# Building an Antibody Interface on the Signal Recognition Particle 19 kDa Protein

The target is the archaeal signal recognition particle 19 kDa protein, shown here as a sequence that may be one domain of it.

Target sequence: MKQPGKRVIWPANLDSTKSREEGRKLAKGLAVQAPRLEEINEAATRLSLEAEVAAGKSRPRSWWEKGGYVILPKNDARTTMLRSLASEIKKIRAAKSSQEKTRK

Starting antibody, VH and VL: VH: EVQLVESGGVLVKPGGSLKLSCAASGFTFSDYSMSWVRQTPEKRLEWVATILRSGRTTYYTDDVKGRFTVSRDNARNNLFLQMSHLRSEDTGIYYCSRPGEFGSIDFWGRGTTLTVSS VL: DIQMTQSPTSLSVSVGETVTITCRISENIDPPVAWYQQKEGKSPQLLVYATDKLADGVPSRFSGSGSGTQYSLKINSLQSEDFGNYYCQHAYNFRATFGGGTKVEIK

Computed backbone of the complex, before any changes:
Amino acid sequence: MKQPGKRVIWPANLDSTKSREEGRKLAKGLAVQAPRLEEINEAATRLSLEAEVAAGKSRPRSWWEKGGYVILPKNDARTTMLRSLASEIKKIRAAKSSQEKTRK
Amino acid sequence: EVQLVESGGVLVKPGGSLKLSCAASGFTFSDYSMSWVRQTPEKRLEWVATILRSGRTTYYTDDVKGRFTVSRDNARNNLFLQMSHLRSEDTGIYYCSRPGEFGSIDFWGRGTTLTVSS
Amino acid sequence: DIQMTQSPTSLSVSVGETVTITCRISENIDPPVAWYQQKEGKSPQLLVYATDKLADGVPSRFSGSGSGTQYSLKINSLQSEDFGNYYCQHAYNFRATFGGGTKVEIK
Repeated sequence: MKQPGKRVIWPANLDSTKSREEGRKLAKGLAVQAPRLEEINEAATRLSLEAEVAAGKSRPRSWWEKGGYVILPKNDARTTMLRSLASEIKKIRAAKSSQEKTRK
Repeated sequence: EVQLVESGGVLVKPGGSLKLSCAASGFTFSDYSMSWVRQTPEKRLEWVATILRSGRTTYYTDDVKGRFTVSRDNARNNLFLQMSHLRSEDTGIYYCSRPGEFGSIDFWGRGTTLTVSS
Repeated sequence: DIQMTQSPTSLSVSVGETVTITCRISENIDPPVAWYQQKEGKSPQLLVYATDKLADGVPSRFSGSGSGTQYSLKINSLQSEDFGNYYCQHAYNFRATFGGGTKVEIK
């Protein structure tokens, strides 16, 4: 059985607007445009993943961007986790888009 | 090696109270949420309660709200289920369980049997 | 509450046959689904998580699939050690839901 660890997830890791050099860890087509920490946290909750949010933190190589990160307690594989989070954010956004269309 | 050992299951009359315990070893207990799942005599599995890592946040199935309290002692690696106002439909095998990836349960204890009968 | 309806309730099959167990979720939340095997007198054991990923040590004759509201566990070329009960499960917002179970027994 694999020992669980903690995994730091930066928004750039699943951001389709970022290059791989800028921190994207997921194929661009599977990623999400400019994901916010609150969306990543909501996605984690829907997936029953207990997340910790550290707002206002900067990546060492992006000190001018203070968006923060999320710590997840489980690590099967980073790519699988990122793909699931991105997919769940897309579902969250699609639900909000449908609600906006019906609110005339 | 991950081990989850439940204890405390006995015969109890309706309306009674009981506290179940689970001793955990082989992993960093405080890094995991924990759950109780029961199995009815008809072999159905029913989720009972979940407690998050710190012990501050809990979730319960509707049937047990107000009667059951899940708790944990991270210093001693113990999970507990305090039960009151027991009913015959609470009869079953109670499993200490460790949630894993994507809401799965990657380890189950051996179970402790609770019988609620006149 | 979101329900999981598992079918069939029981199967009577011979060694070497292929078995498919299905699970339907009452709402289209498209969740990751887990599958468990429980042999007589034993605790449940995880077979599949995240819908289609095998747990460590699980033989490749097991496979999971599905999306949306429809999910399946397939056992190719069933072996004598595969008889027992099987359960599907999902969790949503830290609340778990199990299917009703499927007893797979020797014909």

Every structure, contact and verdict on binding below was computed, and none was measured.

## 1. VL P32F

The P32F variant showed much poorer predicted binding. Position 32, counting sequentially along the chain, lies in the first CDR loop of VL, where Pro32 had rested against the target's Leu47. With phenylalanine there, the model no longer placed the antibody with confidence, so there were no new contacts to compare. Perhaps the larger ring was poorly accommodated in this sequence context. The parent sequence kept Pro32.

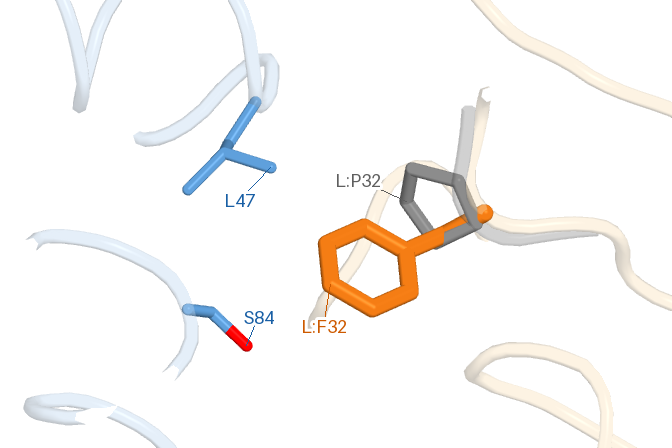
VL P32F near the target's Leu47 and Ser84, with the old side chain in gray, the new one in orange and target residues in blue. Each close-up shows one of several predicted models, with close polar atoms joined by dashes; the text follows the consensus of the predictions, so the two can differ.

## 2. VH R53I

The binder was changed by R53I in the second CDR loop of VH, and the predicted consequence was impaired binding. Arg53 had formed salt bridges with the target's Glu50 and Glu52, hydrogen-bonded to Glu50 and lain close to Lys6, a like charge. The model gave no trustworthy placement for the isoleucine version. A likely reason is that isoleucine has no charge with which to answer the two glutamates. Arg53 stayed.

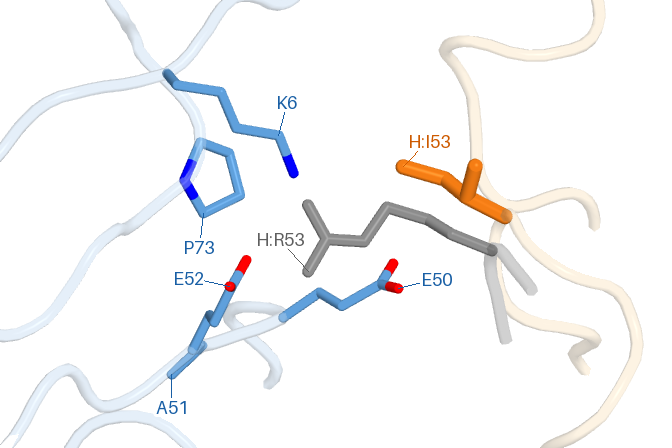
VH R53I beside the target's Lys6, Glu50, Ala51, Glu52 and Pro73.

## 3. VL A91N

A note on A91N, in the third CDR loop of VL: it was predicted to improve affinity for the target. Ala91 had only grazed the target's Arg46 and Ser48. Asn91 hydrogen-bonded to Ser48 and packed against it. The gain probably reflects a polar side chain meeting a polar partner, which alanine could not do. Asn91 entered the parent sequence.

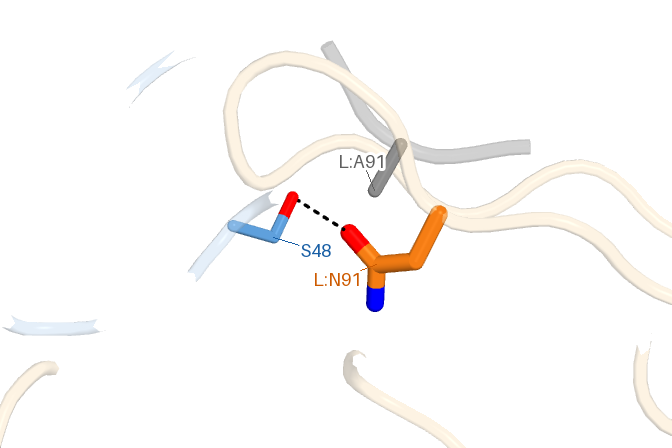
VL A91N at the target's Ser48.

## 4. VH R53G + VL D30Y + Y92F + F94Q

With R53G, D30Y, Y92F and F94Q in place together, predicted binding fell sharply. In the parent sequence, VH Arg53 paired with the target's Glu50 and Glu52, and VL Tyr92 covered Arg46. VL Phe94 packed on Thr45, Ser48, Leu49 and Glu50, while VL Asp30 made only slight contact with Ser87 and Lys91. The model could not settle on a pose for the variant. Glycine removes the arginine's charge and glutamine is less suited than phenylalanine to a nonpolar contact, but the four swaps cannot be separated. None was kept.

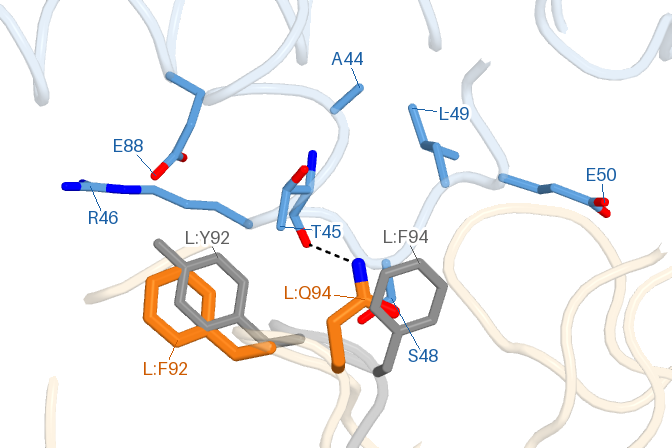
VL F94Q and Y92F near the target's Ala44, Thr45, Arg46, Ser48, Leu49, Glu50 and Glu88.

## 5. VH D31F + Y32W + D106W + VL N91D

The variant carrying D31F, Y32W, D106W and N91D showed far poorer predicted binding. VH Tyr32, in the first CDR loop, had packed on the target's Pro4, with Asp31 just touching the same residue. Asp106, in the third loop, had brushed Lys2, and VL Asn91 had held Ser48. No reliable pose emerged for the variant. Three bulky aromatic residues arrived at once, which may have been hard to accommodate, but no single swap can be blamed. The parent sequence was unchanged.

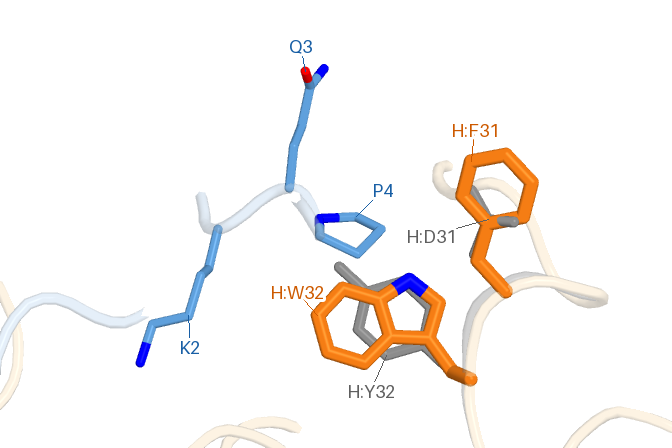
VH D31F and Y32W near the target's Lys2, Gln3 and Pro4.

## 6. VH Y32F + VL N28I + D30N + N91F

The binder was changed by Y32F, N28I, D30N and N91F, and the expected result was impairment. VH Tyr32 had packed on the target's Pro4 and VL Asn91 had hydrogen-bonded to Ser48. In the first VL loop, Asp30 had lightly touched Ser87 and Lys91, while Asn28 had no lasting contact. The model again lacked a dependable pose. Phenylalanine at 91 cannot replace asparagine's side-chain hydrogen bond, a possible contributor among four inseparable swaps. All four were dropped.

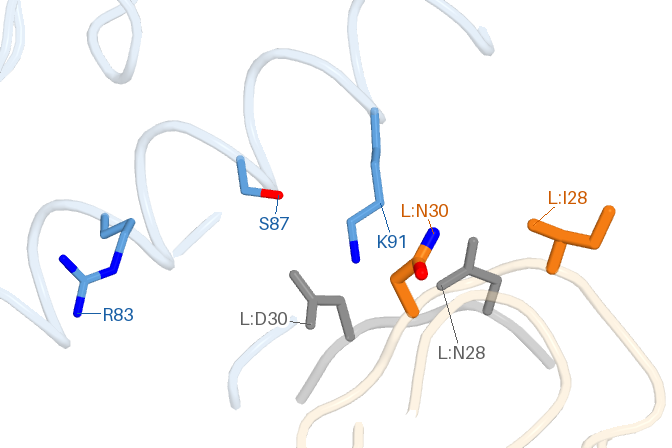
VL D30N and N28I near the target's Arg83, Ser87 and Lys91.

## 7. VL Y92H

A note on Y92H, a single swap in the third VL loop: it was predicted to weaken affinity for the target severely. Tyr92 had packed on the target's Arg46, and with histidine the model lost confidence in how the partners fit together. Both side chains are aromatic rings, so the known contacts do not explain why the drop was so large. Tyr92 remained.

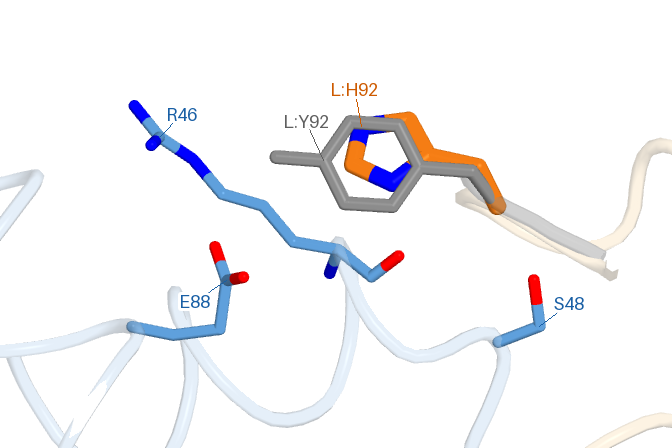
VL Y92H near the target's Arg46, Ser48 and Glu88.

## 8. VH E101Q

With E101Q in place, in the third CDR loop of VH, predicted binding rose. Glu101 had packed on the target's Asn75 and hydrogen-bonded to the backbone of Asp76, but its negative charge sat close to Asp76's own. Gln101 kept those contacts, and added packing on Asp76 and a further hydrogen bond to it. Elsewhere, VH Ser33 gained a hydrogen bond to Glu50. The improvement plausibly came from removing a repulsion between like charges while keeping a polar side chain. Gln101 was carried forward.

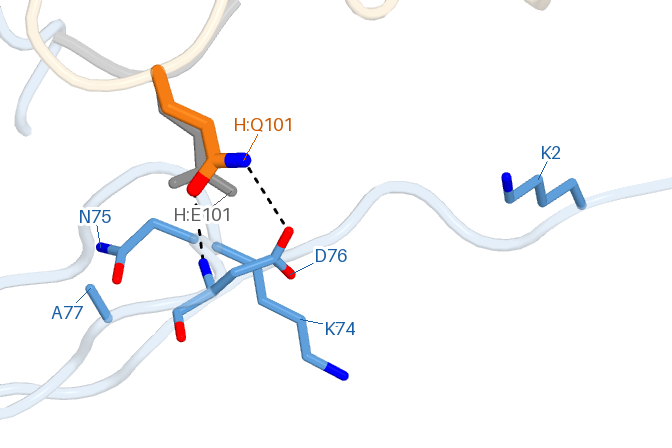
VH E101Q near the target's Lys2, Lys74, Asn75, Asp76 and Ala77.

## 9. VH D31S + R53F + VL P32A + F94Y

The variant with D31S, R53F, P32A and F94Y showed much poorer predicted binding. VH Arg53 had been in a salt bridge with the target's Glu50, VL Pro32 had packed on Leu47, and VL Phe94 had covered Thr45, Ser48 and Leu49. VH Asp31 had no steady contact. The model offered no firm pose for the variant. Losing arginine's positive charge opposite Glu50 may have contributed, though the swaps came as a group. The parent sequence stood.

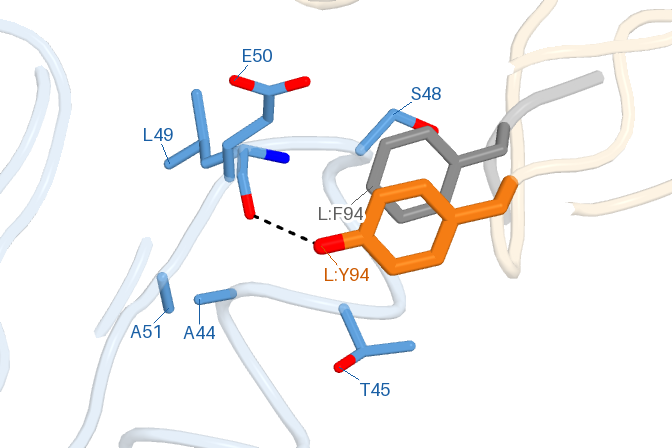
VL F94Y near the target's Ala44, Thr45, Ser48, Leu49, Glu50 and Ala51.

## 10. VL Y92R

The binder was changed by Y92R, and what followed was a predicted enhancement. In the current parent sequence, Tyr92 packed on the target's Arg46 and Glu88 and hydrogen-bonded to Glu88. Arg92 still packed on Arg46, despite the like charge, and formed a salt bridge with Glu88. That pairing of opposite charges probably outweighed the nearby repulsion. Arg92 joined the parent sequence.

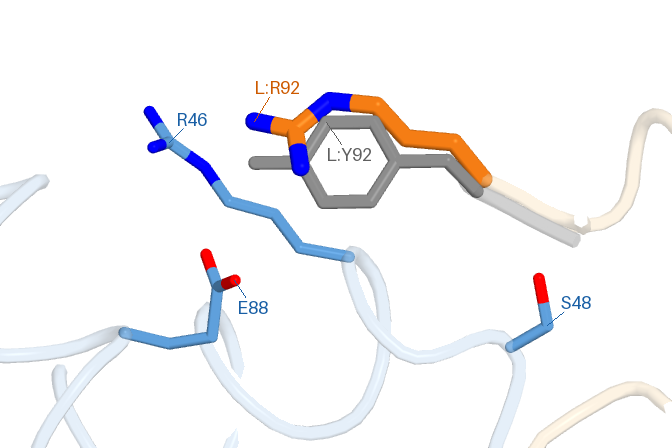
VL Y92R between the target's Arg46, Ser48 and Glu88.

## 11. VL R92N

A note on R92N: it was predicted to weaken affinity for the target. Asn92 only skimmed the target's Arg46 and Ser48, and the salt bridge with Glu88 was gone. The neighboring VL Asn93 picked up packing on Arg46, but VH Gln101 lost its hydrogen bond to Asp76 and its packing there. Asparagine is shorter and uncharged, which likely explains the lost pairing with Glu88. Arg92 was retained.

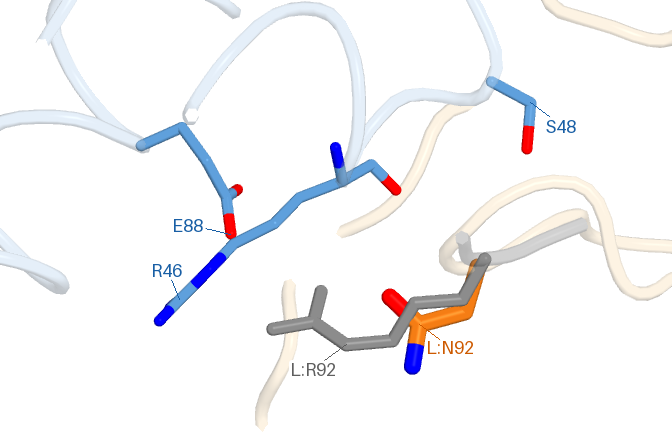
VL R92N near the target's Arg46, Ser48 and Glu88.

## 12. VH L52R

With L52R in place, in the second VH loop, predicted binding stayed about level. Leu52 had packed on the target's Glu50; Arg52 did too, and added a salt bridge. VH Phe102 also gained packing on Leu47 and Ser84. Against this, VH Gln101 lost its packing on Asp76 and its hydrogen bond to that residue's backbone. The gains and losses may roughly have cancelled. Leu52 was kept.

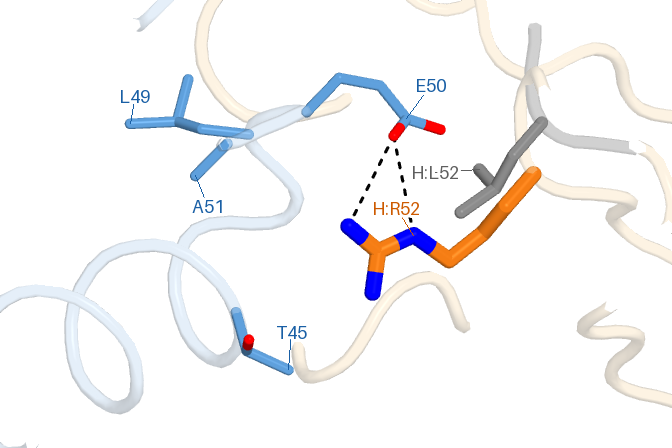
VH L52R near the target's Thr45, Leu49, Glu50 and Ala51.

## 13. VH Q101H + F102M + VL D56L + R92H

The variant with Q101H, F102M, D56L and R92H showed poorer predicted binding. VL His92 still packed on the target's Arg46 but lost the salt bridge with Glu88. VH His101 kept a hydrogen bond to Asp76. VH Met102 gave up Phe102's packing on Thr80 and Met81 for contacts with Leu47, Leu49 and Asp76. VL position 56 had no steady target contact before or after. The missing salt bridge is a plausible cost, but the group hides each swap's share. None was adopted.

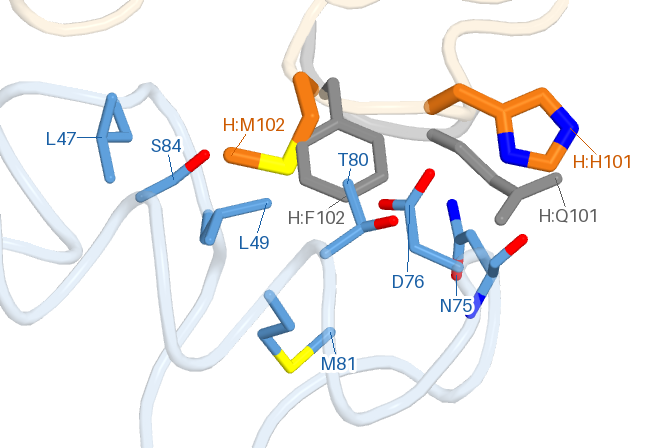
VH F102M and Q101H near the target's Leu47, Leu49, Asn75, Asp76, Thr80, Met81 and Ser84.

## 14. VH S33R + VL Y49L + K53S + F94W

The binder was changed by S33R, Y49L, K53S and F94W, with severe impairment predicted. VH Arg33 gained a hydrogen bond to the backbone of the target's Ser48. VL Trp94 kept its own backbone hydrogen bond to Ser48 and its packing on Ser48, Leu49 and Glu50, but no longer packed on Thr45. VL Ser53 lost Lys53's packing on Thr80, and VL Leu49 lost Tyr49's faint contact with Asp76. Serine's shorter side chain may explain the loss at 53, but these changes do not fully account for so large a fall. The parent sequence held.

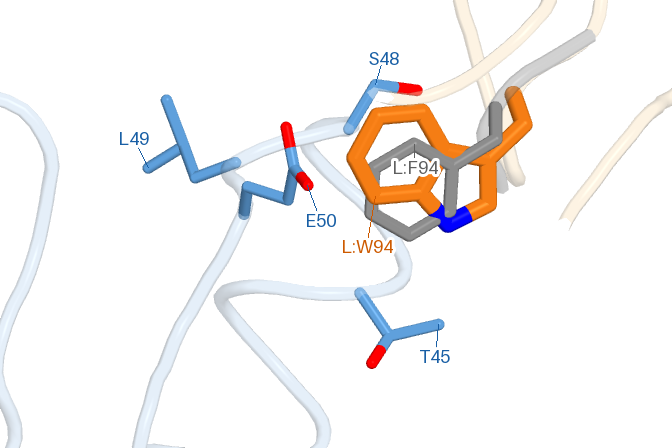
VL F94W near the target's Thr45, Ser48, Leu49 and Glu50.

## 15. VH D106S + VL I29L + P32F + N91P

A note on D106S, I29L, P32F and N91P together: they were predicted to improve affinity for the target. VL Phe32 packed on the target's Leu47 and also on Ser84, beyond proline's reach. VL Asp30 gained packing on Leu47, though it now lay near the like-charged Glu88. There were losses too: VL Pro91 gave up Asn91's hydrogen bonds to Ser48, and VL Leu29 lost a backbone hydrogen bond to Lys91. VH position 106 had no steady contact either way. Phenylalanine's larger nonpolar surface may have helped, but the swaps were not tested apart. All four were carried forward.

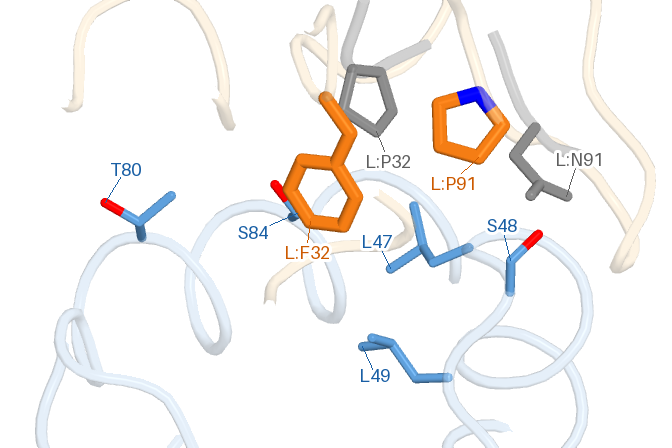
VL P32F and N91P near the target's Leu47, Ser48, Leu49, Thr80 and Ser84.

## The final design

The last parent sequence was the best overall, with predicted binding far better than the starting antibody's and a confidently modelled interface.

Final antibody, VH and VL: VH: EVQLVESGGVLVKPGGSLKLSCAASGFTFSDYSMSWVRQTPEKRLEWVATILRSGRTTYYTDDVKGRFTVSRDNARNNLFLQMSHLRSEDTGIYYCSRPGQFGSISFWGRGTTLTVSS VL: DIQMTQSPTSLSVSVGETVTITCRISENLDPFVAWYQQKEGKSPQLLVYATDKLADGVPSRFSGSGSGTQYSLKINSLQSEDFGNYYCQHPRNFRATFGGGTKVEIK

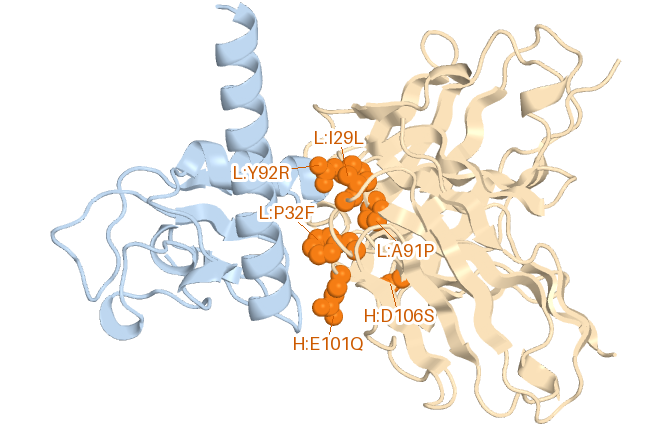
The whole final complex, with the target in pale blue, the binder in pale orange and side chains that differ from the start as orange spheres.

## What this target wants from a binder

The predictions favor a positive charge facing the target's Glu50. VH Arg53 supplied it, and isoleucine alone was worse there; glycine and phenylalanine also failed, though in groups. Next door, VH 52 tolerated either leucine or arginine.

A second positive charge was favored at VL 92, where arginine could pair with Glu88. Tyrosine was weaker, and both histidine, replacing tyrosine, and asparagine, replacing arginine, lowered predicted binding as single swaps. Near Asp76, VH 101 favored a neutral, polar glutamine over glutamate, whose like charge is best avoided.

Aromatic packing seems to matter at VL 94 and VH 102. Phe94 covered the stretch from Thr45 to Glu50, and Phe102 packed around Thr80 and Met81. Their replacements were tried only within groups, so this preference is less certain.

Two VL positions depended on context. Phe32 was harmful alone in the starting antibody, yet part of a favorable group later. At 91, asparagine beat alanine by itself, while proline was accepted only alongside other swaps. Neither Phe32 nor Pro91 should be treated as a rule on its own.